# Substitutions in a nanobody against acyl-coenzyme A thioesterase THEM4

Target, THEM4 from Lentisphaerota: MQDNKDNSLISNKYDHCNCLLCGEGNPIGLGLKFVLLGDGRVHTMLRGSRLLQGYKGIIHGGVMCALLDAAMVHCLFHHNVKSVTADMNIRFKKTIPINNMLDLYGELVSQKKNLYYMKSYIICNDEIMVEGSARFMKIKV

Starting nanobody, numbered sequentially: DVQLQASGGGSVQAGGSLRLSCVASQNISSFFTIGWYRQVPGSQRERVALITPARTQYAGSVEGRFTISRDNAKNSIYLQMNNLKPEDSAVYYCRALGPSAYWGQGTQVTVSS

Modelled complex:
């Protein structure tokens, strides 16, 4: 049985059609499409355009937080889990100059009942720029 | 602990080709990025190529001449270097980036005119 994995996101299945990060129906949205990797992580890429900047020439810190959250949520979507964020810790290791390609990963680390431990990373120019860890609580299907 | 073993260097005349290999001690599909770097004595290491699940990226000086690839079944990463020039002479290193970064030992490439 094939998931919605041909570079398309399953935004409609999880009511994310208008999501700022992944919704194709959001006219100011990023249209991110997460692909499931063979090891269960998800990956996407995007260009960090000037429209995503905070300080001149640098990607907005809040945007990086949103990207990290989206990666973890979409990893859970690919594991057939609908969830809400319980907490999130984000480490800003380096600022990201605009106009670079970014690689964004989400991974499921472990699970205990309805609690899912997640990690996510933003990679630019072969360096980890921002990393996130979070706990997500599964909610009713 | 991850170990990377680079090989395939050697001497070649300008215009020639070489293929570098890098073998990892663990599954290479678990990394974020894998790349090749080079260093000339007295200079900093320069990124030559990198590969991610969705893309490859090259330094402008090698684009069109070098190709990075991988074989997950053999835990191996390759750099095919065509139309080599004397300025490509350097020690070449592979690098794998996960939560930590790992470097291979260098392999010398020497291109004579």
């Amino acid at each position: 049985m094939q998931d919605n994995k041909d570079n398309s996101l399953i935004s409609n299945k999880y009511d994310h059609c208008n999501c700022l990060l992944c919704g194709e129906g959001n006219p100011i949205g990023l249209g991110l499409k997460f692909v499931l990797l063979g090891d269960g992580r998800v990956h996407t890429m995007l260009r960090g355009s000037r429209l995503l900047q905070g300080y001149k020439g640098i990607i907005h810190g809040g945007v990086m937080c949103a990207l990290l959250d989206a990666a973890m949520v979409h990893c859970l979507f690919h594991h057939n889990v609908k969830s809400v964020t319980a907490d999130m810790n984000i480490r800003f290791k380096k600022t990201i100059p605009i106009n670079n390609m970014l690689d964004l990963y989400g991974e499921l680390v472990s699970q205990k009942k309805n609690l899912y431990y997640m990690k996510s990373y933003i990679i630019c120019n072969d360096e980890i720029m921002v990393e996130g860890s979070a706990r997500f609580m599964k909610i009713k299907v | 602990d991850v170990q990377l073993q680079a090989s395939g260097g050697g001497s070649v005349q300008a215009g020639g080709s070489l293929r570098l290999s890098c073998v990892a001690s663990q599954n290479i599909s678990s990394f974020f990025t894998i790349g090749w770097y080079r260093q000339v004595p007295g200079s900093q290491r320069e990124r030559v190529a990198l590969i991610t699940p969705a893309r490859t990226q090259y330094a402008g000086s090698v684009e069109g001449r070098f190709t990075i690839s991988r074989d997950n079944a053999k835990n191996s990463i390759y750099l095919q270097m065509n139309n080599l020039k004397p300025e490509d002479s350097a020690v070449y290193y592979c690098r794998a980036l996960g939560p930590s970064a790992y470097w291979g030992q260098g392999t010398q490439v020497t291109v004579s005119s």

All structures, and all judgments of whether binding rose, fell or held, were computed rather than measured.

## Phenylalanine 31 to leucine, threonine 33 to serine, proline 99 to lysine

In the starting nanobody, the first parent, CDR1 residue Phe31 grazed target Arg41 and Tyr105, and Thr33 hydrogen-bonded to target Asp126. Pro99 in CDR3 brushed target Tyr121 and Ile128.

Carrying these substitutions, the binder was predicted to attach more firmly, and it became the parent. Ser33 retained the Asp126 bond, while Lys99 skimmed Ile128. Binder Leu31 and Ser30 gained backbone hydrogen bonds to Arg41 as Ser29 lost its own, and binder Leu97 reached target Ile123. Framework Arg47 lost its hydrogen bonds to target Asn125. CDR1 may have settled better against Arg41, although no substitution was isolated.

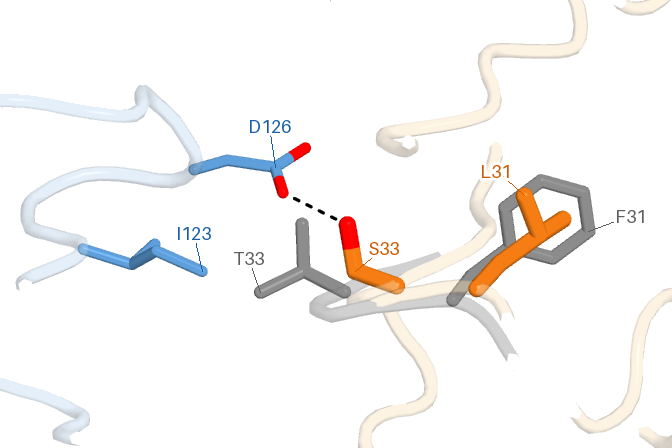
The Ser33 and Leu31 substitutions with target Ile123 and Asp126, showing old side chains in gray, new ones in orange and target residues in blue. Here and below, any dashes link polar atoms that lie close in one sampled model; the text goes by what most predictions agree on, which may be fewer bonds.

## Serine 30 to tyrosine, phenylalanine 32 to isoleucine, serine 33 to glycine

Ser30 and Ser33 bonded to target Arg41 and Asp126, respectively. Phe32 lay against target Tyr105, Tyr121, Ile123 and Ile128, with a backbone hydrogen bond to Tyr105.

Next to the parent, this mutant was predicted to bind far worse and was discarded. No reliable complex emerged. Isoleucine probably could not cover the hydrophobic patch as the ring had, and glycine lacked a hydroxyl for Asp126.

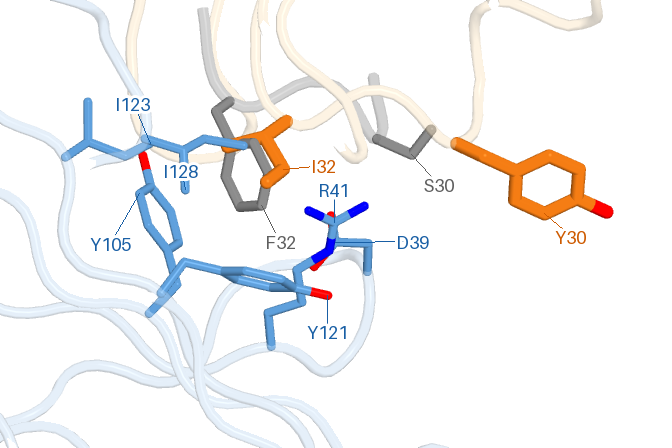
The Ile32 and Tyr30 substitutions with target Arg41, Tyr105, Tyr121, Ile123 and Ile128.

## Phenylalanine 32 to arginine, serine 33 to alanine, proline 53 to methionine

Phe32 occupied the hydrophobic patch and Ser33 bonded to target Asp126. Pro53 in CDR2 rested on target Leu37 and Tyr105.

The expectation was that these substitutions greatly weakened binding, so the parent was kept. The mutant's placement was uncertain. A charge on the nonpolar patch and the missing hydroxyl were both plausible liabilities.

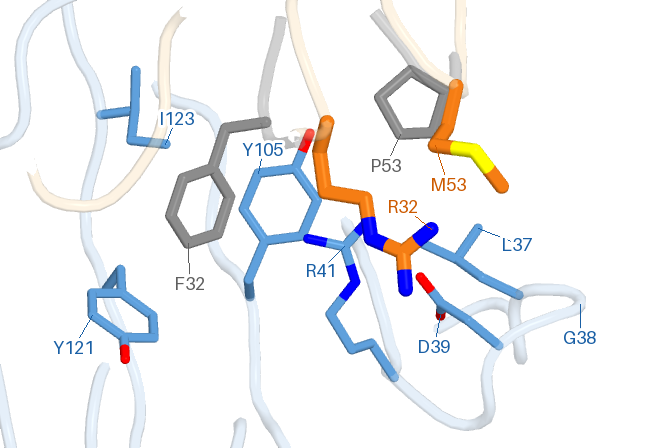
The Arg32 and Met53 substitutions, overlaid on the parent's pose, with target Leu37, Tyr105, Tyr121 and Ile123.

## Leucine 50 to alanine, arginine 55 to lysine, leucine 97 to phenylalanine

In CDR2, Leu50 leaned on target Asp126, while Arg55 lay on target Met45 and formed a salt bridge with Asp103. Leu97 in CDR3 fitted against target Ile123, Asp126, Glu127 and Ile128.

This mutant was modelled as associating much less readily and was dropped. It found no dependable orientation. Although charge and nonpolar character were conserved, the altered sizes and shapes may have spoiled the fit.

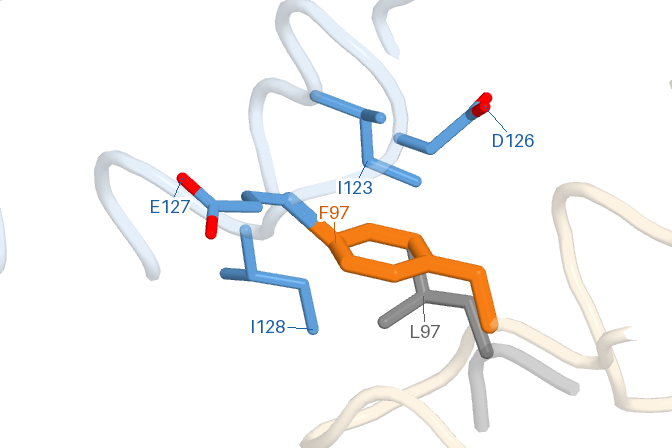
The Phe97 substitution with target Ile123, Asp126, Glu127 and Ile128.

## Leucine 31 to threonine, arginine 55 to proline, leucine 97 to isoleucine

Leu31 made a backbone hydrogen bond to target Arg41, Arg55 paired with target Asp103, and Leu97 covered target Ile123 and Asp126 through Ile128.

In silico, these substitutions sharply lowered affinity, and the parent stood. The contacts could not be assigned. Proline could form no salt bridge and may also have distorted CDR2.

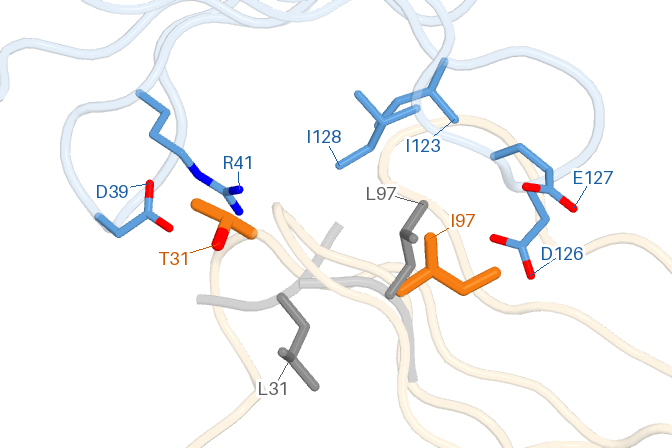
The Ile97 and Thr31 substitutions, overlaid on the parent's pose, with target Arg41, Ile123, Asp126 and Ile128.

## Serine 30 to arginine, leucine 31 to aspartate, serine 33 to tyrosine

Ser30 and Leu31 held target Arg41 through backbone hydrogen bonds, and Ser33 bonded to target Asp126.

With these substitutions, the binder was predicted to attach far less firmly and was set aside. No trustworthy pose resulted. Arg30 might have repelled Arg41, and tyrosine was perhaps too long to replace the serine hydroxyl.

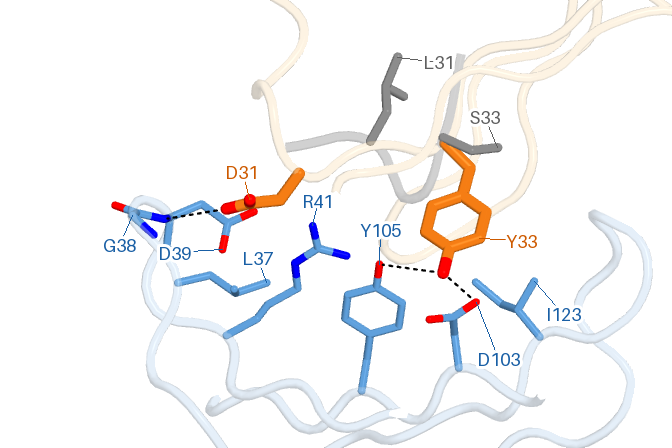
The Tyr33 and Asp31 substitutions with target Asp39, Arg41, Asp103 and Tyr105.

## Leucine 31 to phenylalanine, serine 33 to threonine, serine 100 to proline

Leu31 and Ser33 bonded to target Arg41 and Asp126, whereas Ser100 in CDR3 had no lasting contact.

Relative to the parent, predicted binding was far worse, and the mutant was rejected. Its docking was unresolved. Because Phe31 and Thr33 had both been accommodated in the starting nanobody, backbone restriction by Pro100 was a possible, though unproven, cause.

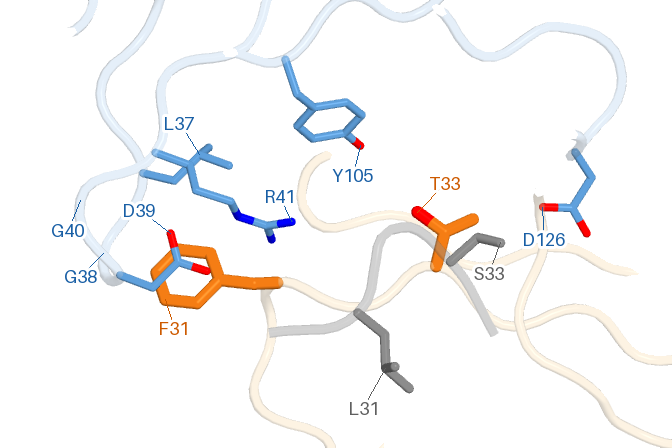
The Phe31 and Thr33 substitutions, overlaid on the parent's pose, with target Arg41, Tyr105 and Asp126.

## Leucine 50 to isoleucine, arginine 55 to histidine, arginine 95 to tryptophan

Leu50 touched target Asp126, and Arg55 engaged target Met45 and Asp103. Arg95 in CDR3 lay against Asp126, forming a salt bridge with it and a hydrogen bond to its backbone.

These substitutions were expected to weaken binding severely and were not retained. No convincing complex formed. Removing both arginines presumably left the two aspartates without countercharges.

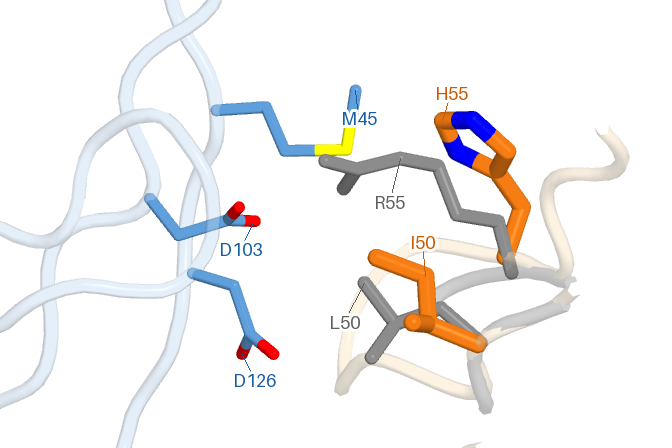
The His55 and Ile50 substitutions, overlaid on the parent's pose, with target Met45, Asp103 and Asp126.

## Proline 53 to leucine, alanine 54 to leucine, arginine 95 to asparagine

Pro53 sat on target Leu37 and Tyr105, Ala54 grazed target His43 and Met45, and Arg95 paired with target Asp126.

Computed association was much poorer than the parent's, and the mutant was abandoned. It could not be placed reliably. Neutral asparagine could not preserve the salt bridge, and the adjacent leucines may have crowded the target's strands.

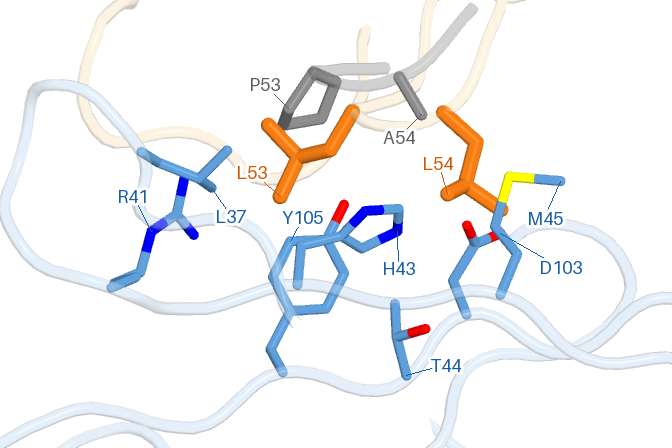
The Leu53 and Leu54 substitutions, overlaid on the parent's pose, with target Leu37, His43, Met45 and Tyr105.

## Serine 30 to lysine, alanine 54 to phenylalanine, leucine 97 to tyrosine

Ser30 bonded to target Arg41, Ala54 lightly met target His43 and Met45, and Leu97 nestled against target Ile123 and Asp126 through Ile128.

In silico, affinity fell steeply, leaving the parent in place. The binding mode was undetermined. The rings may have been too bulky, and Lys30 may have been unfavorable near Arg41.

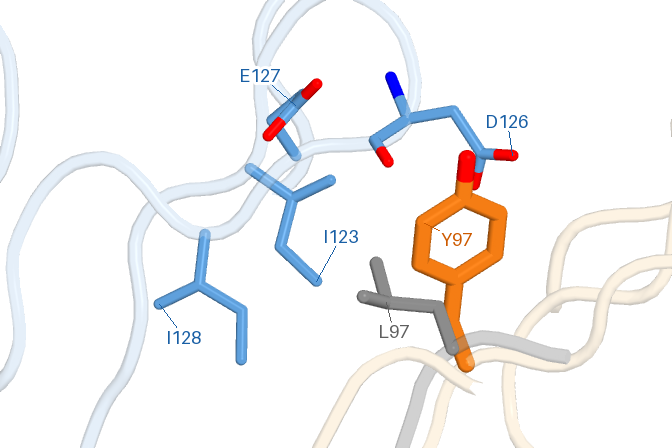
The Tyr97 substitution, overlaid on the parent's pose, with target Ile123, Asp126, Glu127 and Ile128.

## Proline 53 to isoleucine, arginine 95 to lysine, leucine 97 to isoleucine

Pro53 contacted target Leu37 and Tyr105, Arg95 formed its salt bridge with target Asp126, and Leu97 spanned target Ile123 and Asp126 through Ile128.

Bearing these substitutions, the binder was predicted to attach much less firmly and was not adopted. Lys95 kept the hydrogen bond to the Asp126 backbone but lost the salt bridge. Ile97 no longer reached Ile123 or Glu127, and Ile53 exchanged Tyr105 for target His43. Binder Leu31 released target Arg41, while Arg47 regained a bond to target Asn125. The losses suggested that side-chain geometry mattered beyond charge and hydrophobicity.

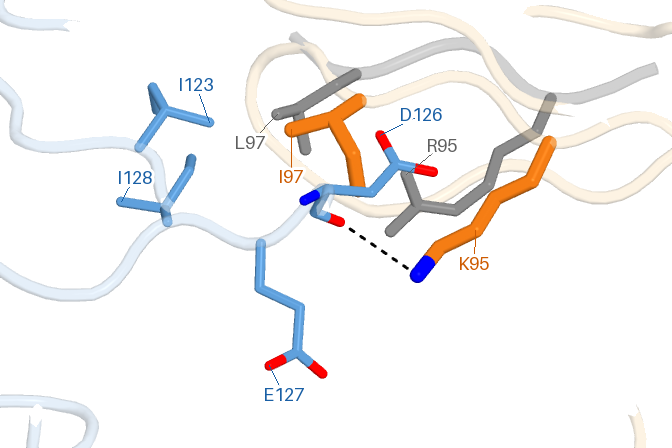
The Ile97 and Lys95 substitutions with target Ile123, Asp126, Glu127 and Ile128.

## Serine 29 to lysine, leucine 97 to valine, glycine 98 to serine

Ser29 in CDR1 brushed target Asp39 and Arg41. Leu97 lay across target Ile123 and Asp126 through Ile128, and Gly98 skimmed Ile128.

Beside the parent, this mutant was predicted to bind far worse and was discarded. No credible pose was obtained. Valine may have been too short to replace leucine, and Lys29 brought positive charge near Arg41.

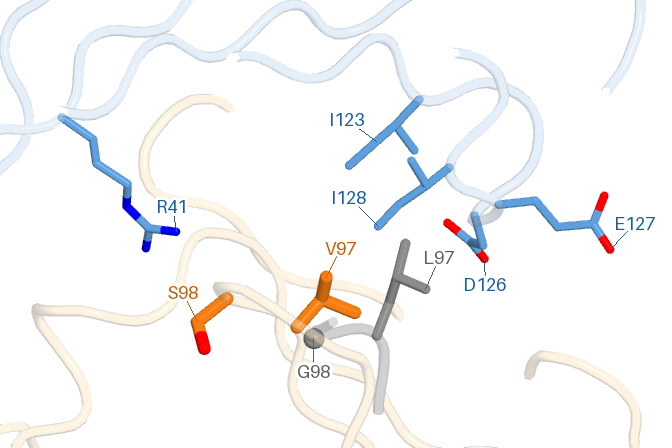
The Val97 and Ser98 substitutions with target Arg41, Ile123, Asp126, Glu127 and Ile128.

## Serine 30 to threonine, proline 53 to valine, glycine 98 to serine

Ser30 made a backbone hydrogen bond to target Arg41, Pro53 rested on target Leu37 and Tyr105, and Gly98 grazed target Ile128.

The expectation was that these substitutions strengthened binding, and the mutant became the parent. Thr30 and Ser98 preserved their predecessors' contacts, while Val53 added target His43 to Leu37 and Tyr105. Binder Arg95 packed less closely on target Asp126 but kept its polar bonds. Compact, branched valine may have filled its site better, although it was not tested alone. Serine at 98 was evidently tolerable.

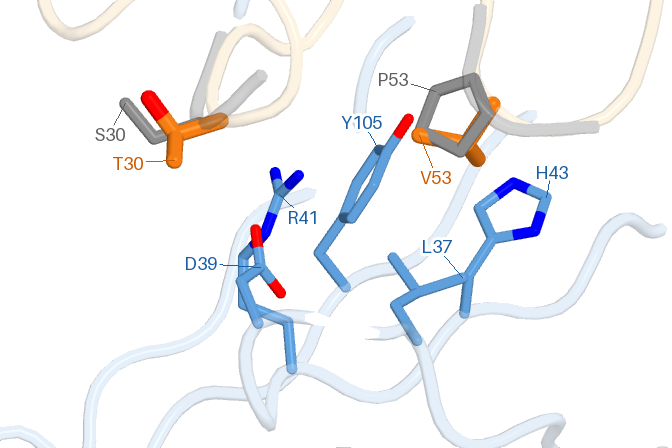
The Val53 and Thr30 substitutions with target Leu37, Arg41, His43 and Tyr105.

## Serine 29 to leucine, threonine 56 to isoleucine, serine 100 to glycine

In this parent, Ser29 had a backbone hydrogen bond to target Arg41. Neither Thr56 in CDR2 nor Ser100 touched the target consistently.

The mutant was modelled as associating about as readily as the parent, which was retained. Leu29 kept the bond, as a backbone interaction would allow, and Ile56 remained uninvolved. Gly100 brushed target Ile128, and binder Lys99 approached the like-charged target Lys119, with little apparent net effect.

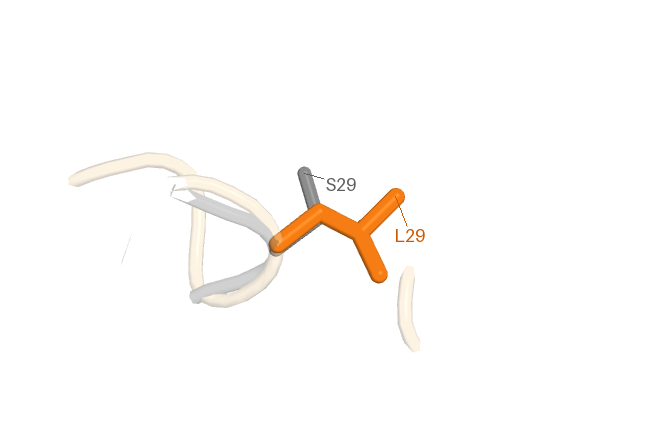
The Leu29 substitution, with no target residue near enough to be drawn.

## Serine 29 to leucine, glutamine 57 to glutamate, serine 100 to glycine

Ser29 bonded through its backbone to target Arg41, while Gln57 in CDR2 and Ser100 had no persistent partners.

In silico, affinity was essentially unaltered, and the parent was kept. Leu29 again preserved the bond. Glu57 and Gly100 made no stable contacts, probably explaining why the added charge mattered little.

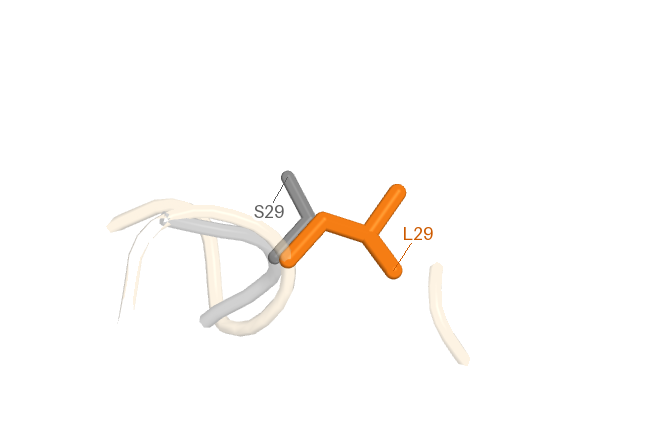
The Leu29 substitution, shown without target residues because none lay close enough.

## Leucine 31 to valine, leucine 97 to arginine, lysine 99 to tryptophan

Leu31 bonded to target Arg41, Leu97 covered target Ile123 and Asp126 through Ile128, and Lys99 only grazed Ile128.

Carrying these substitutions, the binder was predicted to attach far less firmly and was dropped. Its position remained uncertain. Despite the nearby acids, arginine probably suited the two target isoleucines poorly, and Trp99 added considerable bulk.

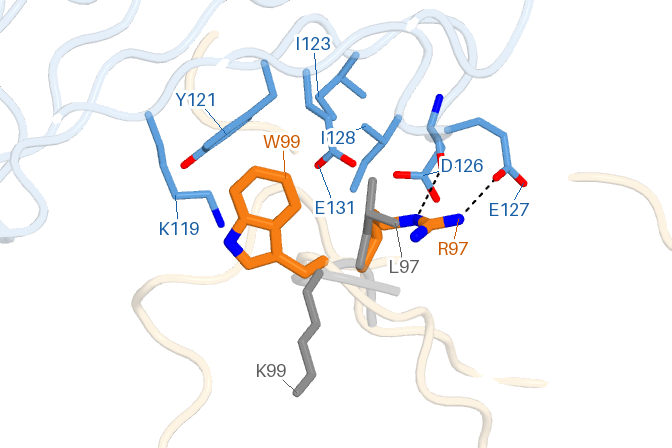
The Arg97 and Trp99 substitutions with target Tyr121, Ile123, Asp126, Glu127 and Ile128.

## Serine 29 to lysine, leucine 31 to phenylalanine, arginine 95 to histidine

Ser29 and Leu31 made backbone hydrogen bonds to target Arg41. Arg95 held target Asp126 by a salt bridge and a bond to its backbone.

Next to the parent, this mutant was predicted to bind worse and was not kept. Lys29 lost contact and Phe31 merely grazed Arg41, although binder Thr30 gained packing on target Asp39. His95 hydrogen-bonded to Asp126 without a salt bridge. Loosening at both sites probably contributed.

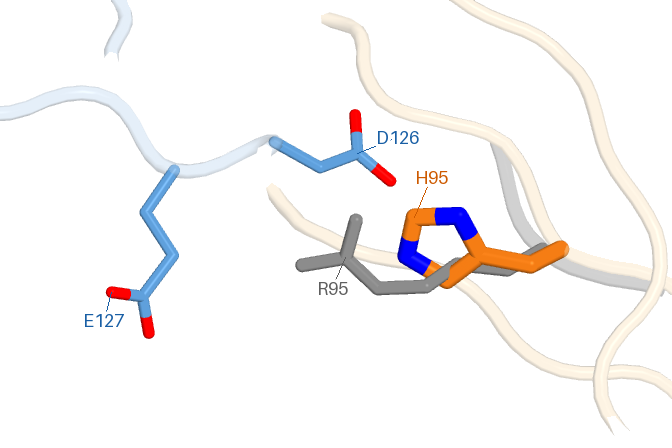
The His95 substitution with target Asp126 and Glu127.

## The final design and the target's preferences

The best design carried Thr30, Leu31, Ser33, Val53, Ser98 and Lys99. It was predicted to bind far better than the starting nanobody, with a confidently modelled interface.

Final sequence: DVQLQASGGGSVQAGGSLRLSCVASQNISTLFSIGWYRQVPGSQRERVALITVARTQYAGSVEGRFTISRDNAKNSIYLQMNNLKPEDSAVYYCRALSKSAYWGQGTQVTVSS

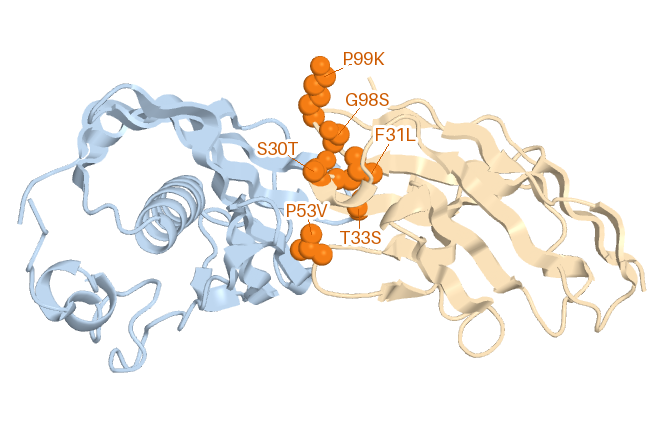
The final complex, with the target pale blue, the binder pale orange and side chains differing from the start as orange spheres.

Because substitutions always came in groups, individual preferences were inferred. The predictions favored surrounding target Asp126 with binder Arg95, the hydroxyls of Ser33 and framework Tyr37, and packing from Leu50. They also favored binder Arg55 against target Asp103 and Met45. For nonpolar contact, they favored binder Phe32 on target Tyr105, Tyr121, Ile123 and Ile128, Leu97 beside Ile123 and Ile128, and compact Val53 and Ala54 on the Leu37, His43 and Met45 surface. Binder residues 29 to 31 held target Arg41 through the backbone, with serine or leucine at 29, a small hydroxyl residue at 30 and leucine at 31.

The predictions disfavored every mutant that replaced binder Phe32, Leu50, Arg55, Arg95 or Leu97, even conservatively. The same held for mutants with positive charge at 29 or 30, bulk at 54, a residue lacking a small hydroxyl side chain at 33, or proline at 100. Ile56, Glu57 and Gly100 were tolerated but brought no predicted gain.